# A nanobody interface on the dehydratase FabZ

The nanobody studied here covers a largely hydrophobic surface of FabZ, the 3-hydroxyacyl-[acyl-carrier-protein] dehydratase. A helix crosses this surface, accompanied by a β-strand, a loop near the N-terminus and a shorter helical patch. All structures and binding effects described here are computed, and only experiments could confirm them.

Target sequence: MINIPDFLSHSFPFLLVEKVISYKKNKYLYASKKIVNNDFFLNIHYPERPIFPGSIILEIIAQSSGLLEFVSNGKLKKNEIYYLYKVNTLNFRSPIIVNNILVIKVFVNRSRNNITKFKGYITVEQKIVCNFYISCVRKFIN

Starting nanobody: EVQLVESGGGVVQPGGSLRLSCVASRITFFTGPRAWYRQTPGNQRDWLATIFSMGGTYYADSVKGRFTVSRDNAKNTVYLQMNSLRPEDTALYYCRDLYTGYWGQGTLVTVSS

The predicted pose of the binder on its target:
């Protein structure tokens, strides 16, 4: 299992996460992403304003956590939304730079009601460069 | 399929302000990054600003300091506050969902005296 599931690839061709390395429903998801110059922000001009690595990394973390939610509990139902509610922890141990290949390892820490808490870390060349703990909400739109 | 509807365009004098809105619906994955673009006739769409899921923002140099993007995730809405408008800001303004690549239909902004 080395690629993003087909239904995500067809529906979301501009995902930041490039591969799903492995997953187990309601437990974990390992994903990968290569950091490239002018990455994924279609028509975003890197020379005008550098994109802060922290903002990109957080989005990759949120996306990887969302993929785990999707493979665990399925697509959003009609009038449902799913969004990143809270960043409890985001610690960078080493800089993340262009050409790094990130392995994002996301684990379900707690799931109660409509809130799921994900924990995990990112490695570059098997060294932990970032650890995180986030909360996401899945609910119906009023 | 994601649907994006821009609003808030209109006619304003140089130095004026406008606030654009982009409401998204029919999202089938988590709420993600959005971007604003603009287009003048005969030209490609120019990127203006991007906003990420938790509100991190990035701007093109041409609008930095004058435009501010923000979002309300619970309403699936992003905003573009445009201040100190200039005649060269006259364009059709588009919102884009960056996961699907879908565009809204645009809202026209005209800056003229």
């Amino acid at each position: 299992m080395i690629n993003i599931p087909d239904f995500l690839s067809h529906s979301f061709p501009f995902l930041l996460v490039e591969k799903v390395i492995s997953y187990k429903k309601n437990k974990y998801l390992y994903a990968s992403k290569k950091i490239v110059n002018n990455d994924f922000f279609l028509n975003i001009h890197y020379p005008e304003r550098p994109i802060f690595p922290g903002s990109i990394i957080l989005e990759i973390i949120a996306q990887s956590s969302g993929l785990l939610e999707f493979v665990s509990n399925g697509k959003l139902k009609k009038n449902e939304i799913y969004y990143l509610y809270k960043v409890n922890t985001l610690n960078f141990r080493s800089p993340i730079i262009v050409n790094n290949i990130l392995v994002i390892k996301v684990f379900v820490n707690r799931s109660r009601n409509n809130i799921t808490k994900f924990k995990g870390y990112i490695t570059v060349e098997q060294k932990i460069v970032c650890n995180f703990y986030i909360s996401c909400v899945r609910k119906f739109i009023n | 399929e994601v649907q994006l509807v821009e609003s808030g365009g209109g006619v304003v004098q140089p130095g004026g302000s406008l606030r654009l809105s982009c409401v998204a619906s029919r999202i089938t994955f988590f709420t993600g990054p959005r971007a604003w673009y603009r287009q003048t006739p005969g030209n490609q769409r120019d990127w203006l600003a991007t906003i990420f899921s938790m509100g991190g923002t990035y701007y093109a140099d041409s609008v930095k300091g004058r435009f501010t993007v923000s979002r309300d995730n619970a309403k699936n809405t992003v905003y573009l506050q445009m201040n100190s408008l200039r005649p060269e800001d006259t364009a059709l303004y588009y919102c884009r969902d960056l996961y699907t690549g879908y565009w809204g239909q645009g809202t026209l902004v005209t800056v003229s005296s």

Residues are numbered sequentially along each chain, without an antibody numbering scheme. Every swap is made in the nanobody, and each variant is compared with the baseline, the best design up to that point.

## The flanks of CDR2 and CDR3

Y59F, in CDR2, is computed to be favorable and enters the baseline. The swap removes a hydroxyl group, but neither ring stays in touch with FabZ, so the contacts do not explain the gain.

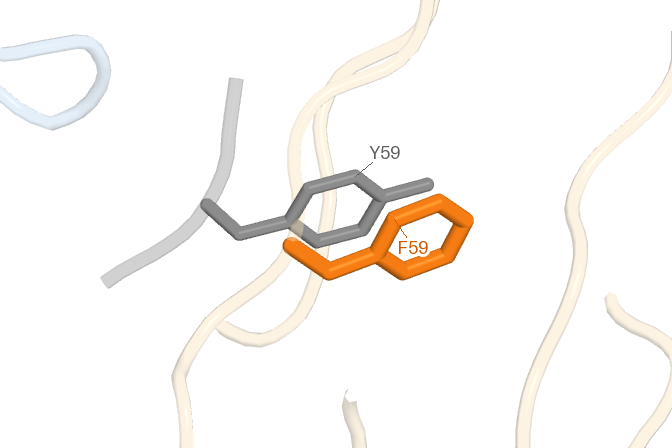
Y59F has no target residue near enough to draw; close-ups show old side chains in gray, new ones in orange and target residues in blue. Only one of the repeated predictions is pictured each time, with dashes for its possible hydrogen bonds; the text goes by what most predictions agree on, which may be fewer bonds.

L98M, in CDR3, ranks lower and is dropped. Leucine rests against target F40, whereas methionine reaches F41, and binder T50 and F52 pick up target L42. The compact, branched leucine may fit this hydrophobic patch better than a flexible chain.

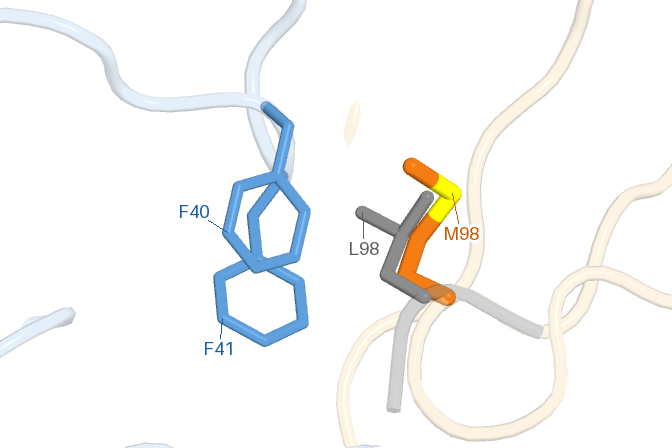
L98M with target F40 and F41.

## CDR1 and the contact with target E59

With T28Q and F30Q in CDR1, the nanobody is expected to be a much weaker binder, and it cannot be placed reliably on FabZ. Binder T28 only grazes target F12 and L76, but F30 lies among A62, Y82, Y83, L84 and C136. A polar amide in that hydrophobic site is a plausible cause, although the swaps are not separated.

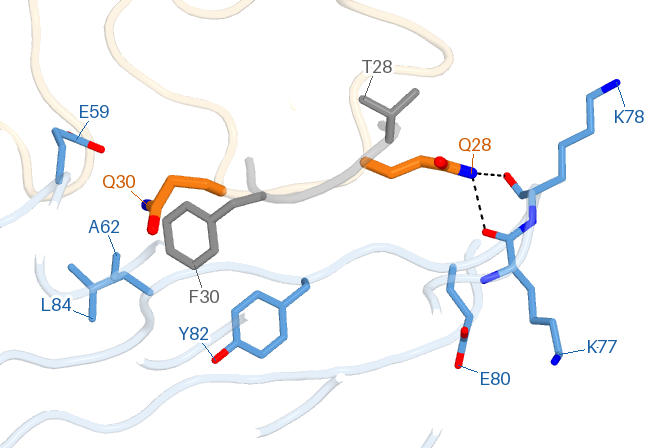
T28Q and F30Q with target residues including A62, K78, Y82 and L84.

Pairing F30S with the CDR2 swap S53G is strongly unfavorable in the calculation, again leaving the binding mode uncertain. The variant removes both the ring at position 30 and the hydroxyl of S53, a residue that hydrogen bonds to target E59 through side chain and backbone. Either loss could be responsible.

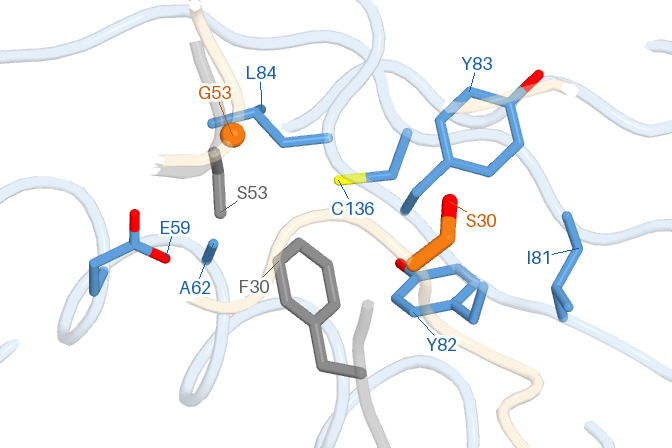
F30S and S53G, laid onto the earlier design's pose, with target residues including E59, A62 and Y82.

S53A alone ranks far lower and yields no dependable complex. Alanine differs from serine only in lacking the hydroxyl, which suggests that the side-chain hydrogen bond to the target's E59 carboxylate anchors the interface.

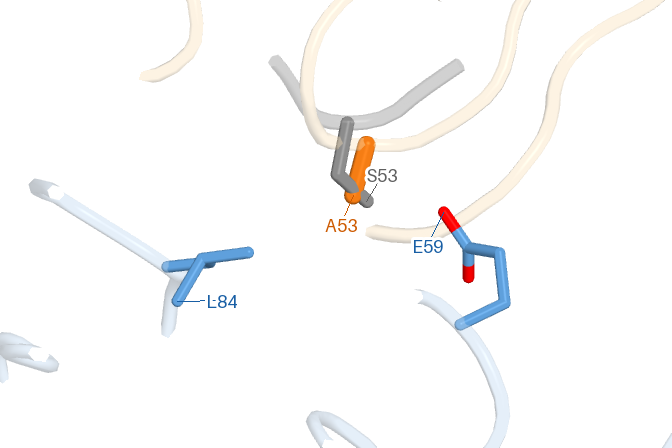
S53A with target E59 and L84.

The variant carrying T28P and F30M is expected to be a stronger binder and becomes the baseline. Proline settles against target H10 and F12, where threonine made only glancing contact, and may stiffen CDR1. Methionine keeps A62 and Y82 in a narrower set of hydrophobic contacts. The pair gains even though binder W47, F52 and L98 lose contacts with the target's F40–I44 patch and binder R26 approaches the like-charged target K78.

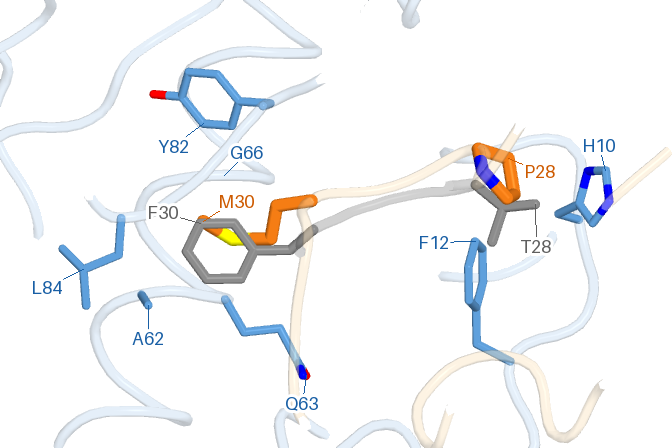
T28P and F30M with target residues including H10, F12, A62 and Y82.

## The target strand and N-terminal loop

Together, T31Y in CDR1 and L98F are computed to be highly unfavorable. Tyrosine still touches target Y83 but loses threonine's backbone hydrogen bond to Y82. Phenylalanine spreads from target L42 to F14, L16 and F41, while the nanobody shifts and its F29 leaves target F12 and L15. The added bulk may unseat CDR1, though neither swap can be singled out.

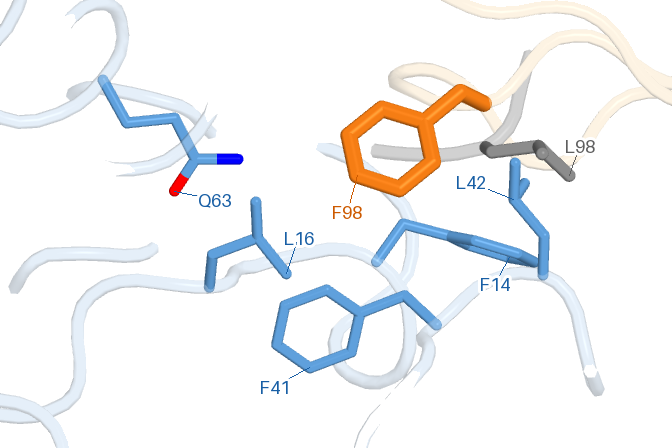
L98F with target F14, L16, F41, L42 and Q63.

T31V combined with Y99T in CDR3 ranks higher, and both are carried forward. Valine, shaped much like threonine, keeps the backbone bond to target Y82 and the contact with Y83. T99 retains the backbone bond to target F14 and gains F12, while giving up tyrosine's hydrogen bonds to E59 and Q63. Those two bonds therefore appear dispensable, although the gain belongs to the pair.

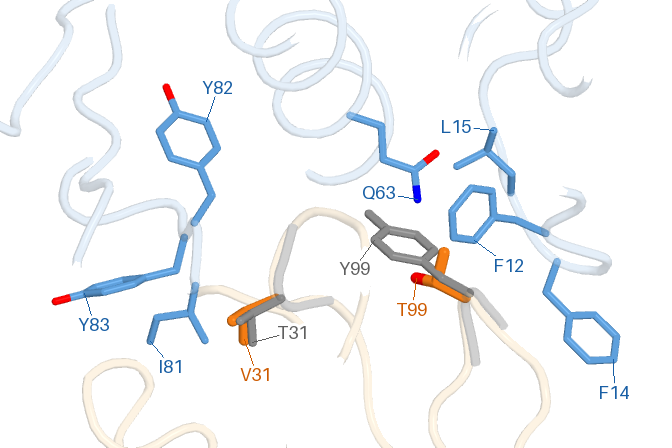
T31V and Y99T with target residues including F12, F14, Y82 and Y83.

F29R, in CDR1, is expected to give a much weaker binder. Phenylalanine fills a pocket formed by target F12, L15, Q63, G66, L67 and F70. Arginine leaves it and forms backbone hydrogen bonds with target E80 and Y82, and its neighbors P28 and M30 also lose contacts. The new bonds probably cannot repay the loss of a buried ring.

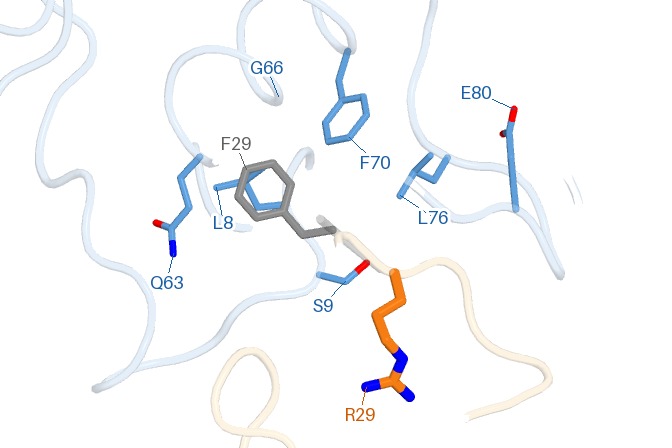
F29R with target residues including Q63, G66, F70 and E80.

## The rim near target I44

Y58R, in CDR2, leaves the ranking essentially unchanged and is not adopted. Tyrosine leans on target I44, whereas arginine lies along H45 and Y46 and hydrogen bonds to the H45 backbone. Binder T50 also bonds to H45, but F52 loses I44, so gains and losses may cancel.

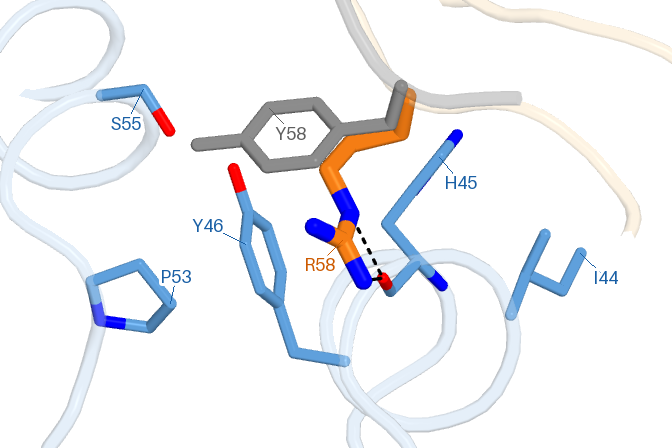
Y58R with target I44, H45, Y46, P53 and S55.

Y58H is likewise computed to be neutral, and tyrosine stays. Histidine makes no lasting contact with FabZ, which implies that the tyrosine's contact with target I44 contributes little.

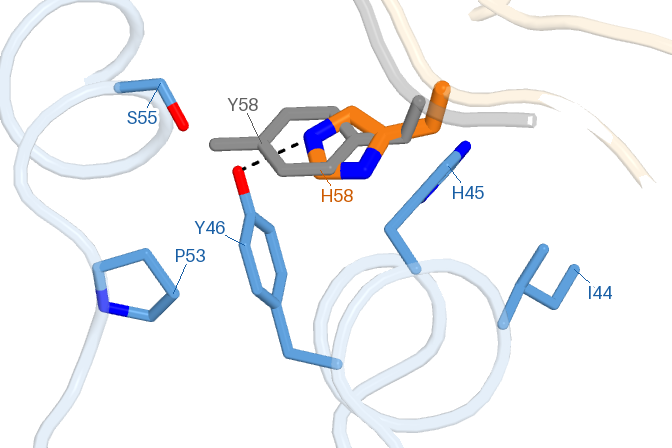
Y58H with target I44, H45, Y46, P53 and S55.

## The three CDRs along the central helix

M30F with V31P ranks far below the baseline. Phenylalanine keeps methionine's contacts with target A62, Y82 and Y83 but not G66. Proline touches target I81 and Y83, yet it has no amide hydrogen, and the backbone bond to Y82 disappears. That loss may loosen CDR1, since binder P28 and F29 also shed contacts with the target loop.

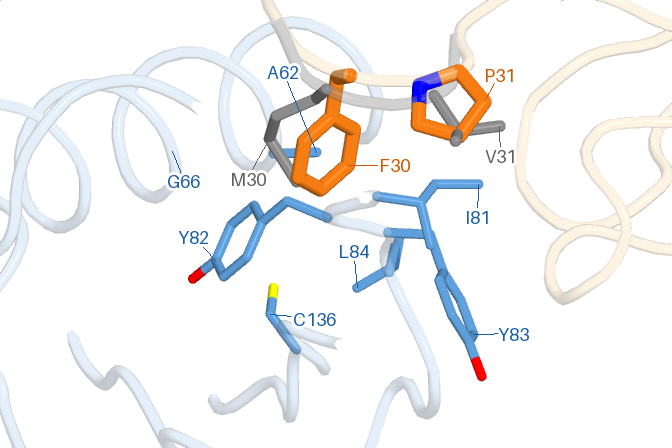
M30F and V31P with target residues including A62, I81, Y82 and Y83.

Restoring two original residues through M30F and T99Y is computed to be unfavorable. Position 30 again loses target G66. Tyrosine regains its hydrogen bonds to E59 and Q63 but gives up F12, and binder F52 and R96 lose target I44 and F14, respectively. Extra hydrogen bonds do not ensure a better design.

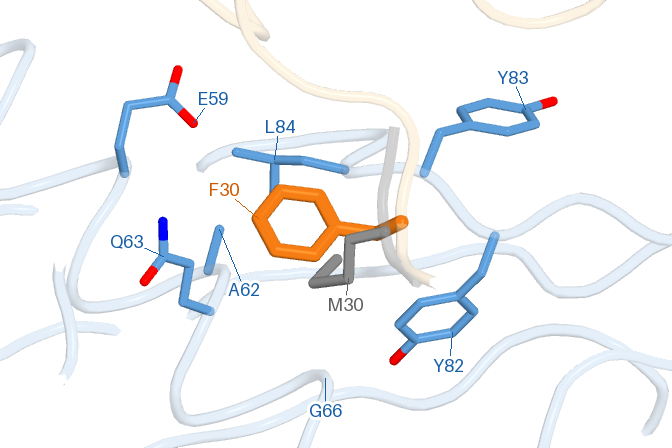
M30F with target residues including A62, G66, Y82 and Y83.

When M30F accompanies S53Y, the expected result is a far weaker binder with no well-defined position on FabZ. Other variants with F30 still dock, so suspicion falls on the tyrosine, whose hydroxyl probably sits too far from the backbone to replace serine's bond to target E59.

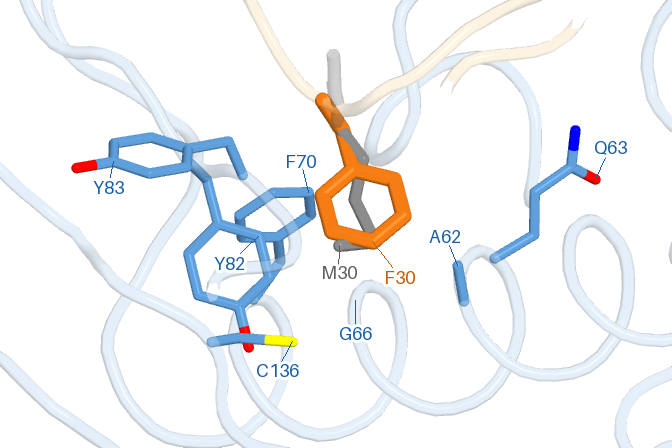
M30F with target residues including A62, Q63, G66 and Y82.

The adjacent CDR2 swaps F52Y and S53R also rank far lower and produce no trustworthy complex. Binder F52 normally nestles among target I44, S55, I56 and E59, beside the S53 bonds. Arginine could in principle pair with E59 but may be too long for this site. The effect of F52Y itself remains unresolved.

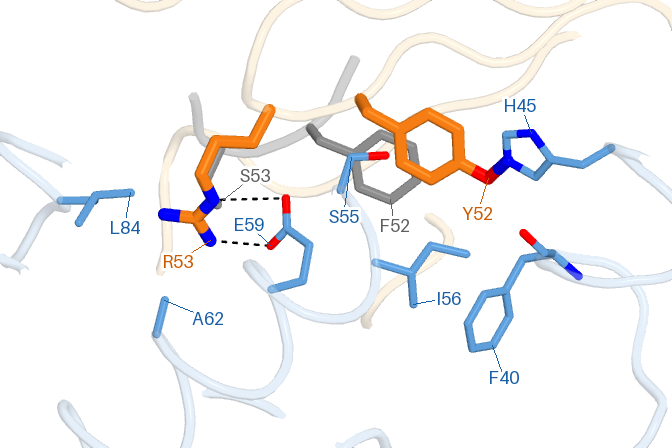
F52Y and S53R with target residues including S55, I56 and E59.

T99R is expected to make a weaker binder. Arginine only brushes target F14, L15 and Q63, losing both threonine's contact with F12 and its backbone bond to F14. A long, charged side chain seems to keep CDR3 from lying against this hydrophobic loop.

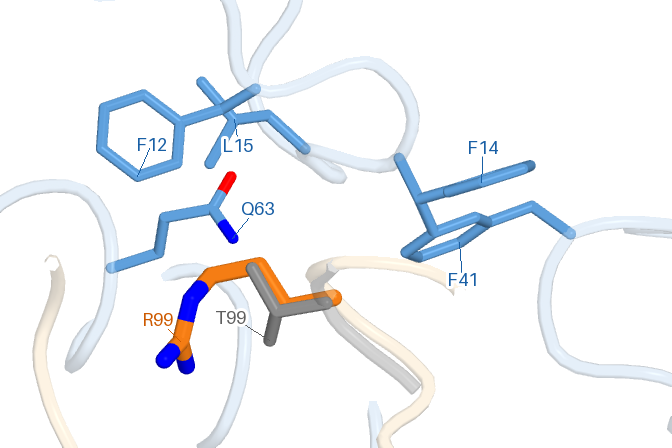
T99R with target F12, F14, L15, F41 and Q63.

M30F together with Y58R ranks lower. Arginine again engages target H45 and Y46, while phenylalanine trades G66 for L84 and C136. Because Y58R alone is neutral, M30F is the likelier cause, suggesting that flexible methionine fits between helix and strand better than a rigid ring.

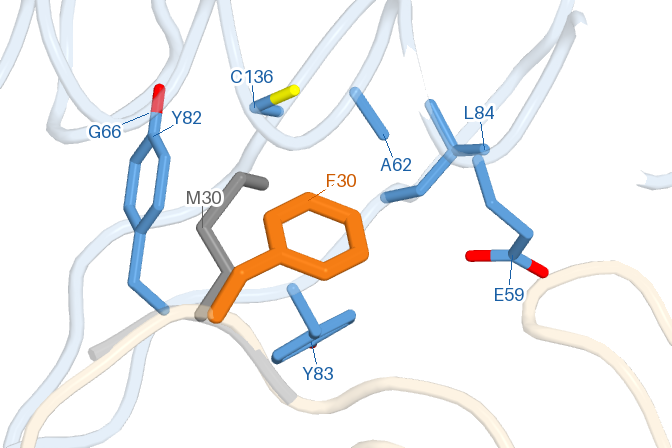
M30F with target residues including A62, G66, L84 and C136.

F29M plus the CDR2 swap M54V is computed to be strongly unfavorable. Like arginine before it, M29 vacates the pocket and bonds through its backbone to target E80 and Y82. The shorter V54 keeps target L58 and L84 but no longer reaches V87. The emptied pocket suggests that hydrophobicity alone is insufficient at position 29, though M54V may share the blame.

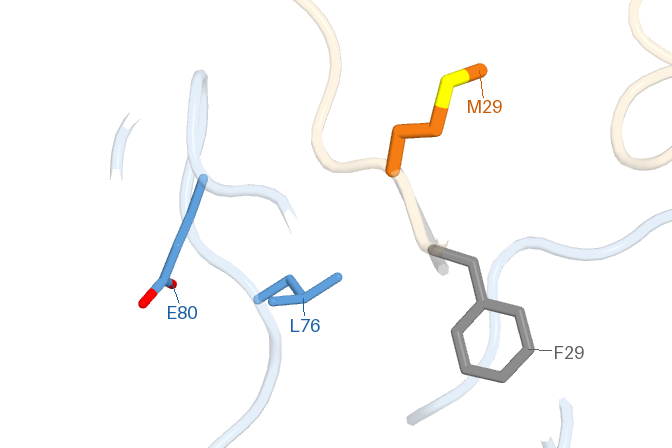
F29M, with the old binder laid onto the new pose, beside target L76 and E80.

## What the FabZ surface favors

The best design carries T28P, F30M, T31V, Y59F and Y99T. It ranks far higher than the starting nanobody, and its interface is predicted with confidence.

Final nanobody: EVQLVESGGGVVQPGGSLRLSCVASRIPFMVGPRAWYRQTPGNQRDWLATIFSMGGTYFADSVKGRFTVSRDNAKNTVYLQMNSLRPEDTALYYCRDLTTGYWGQGTLVTVSS

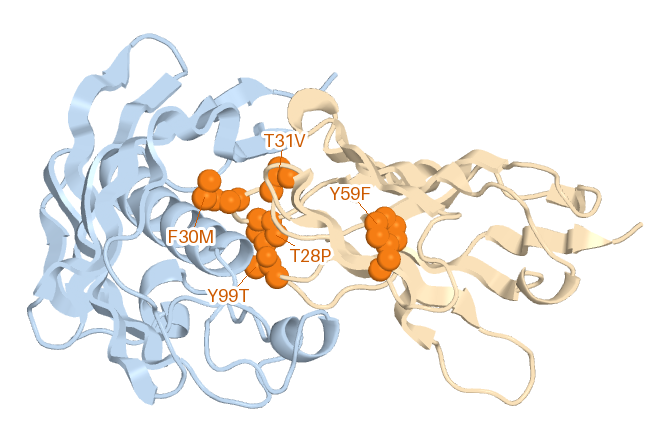
The final complex, with FabZ in pale blue, the nanobody in pale orange and side chains that differ from the start as orange spheres.

The predictions favor two anchors above all: phenylalanine at binder position 29, filling the pocket between the target's loop and helix, and serine at 53, hydrogen bonded to target E59. Around them, they favor proline at 28 against target H10 and F12, methionine at 30 between helix and strand, and leucine at 98. Small branched residues at 31 and 99 accompany backbone bonds to target Y82 and F14. Binder F52 and M54 supply further hydrophobic contact, though neither is varied alone. Position 58 is tolerant, and phenylalanine is preferred at 59 for reasons the contacts do not reveal.

The predictions argue against replacing either anchor and against arginine at 99 or methionine at 98. On the evidence of paired swaps, they also disfavor polar residues at 30, proline or tyrosine at 31, and phenylalanine at 98. New contacts are a poor trade on this surface when they come at the cost of the aromatic pocket, the serine bond or the backbone pairing.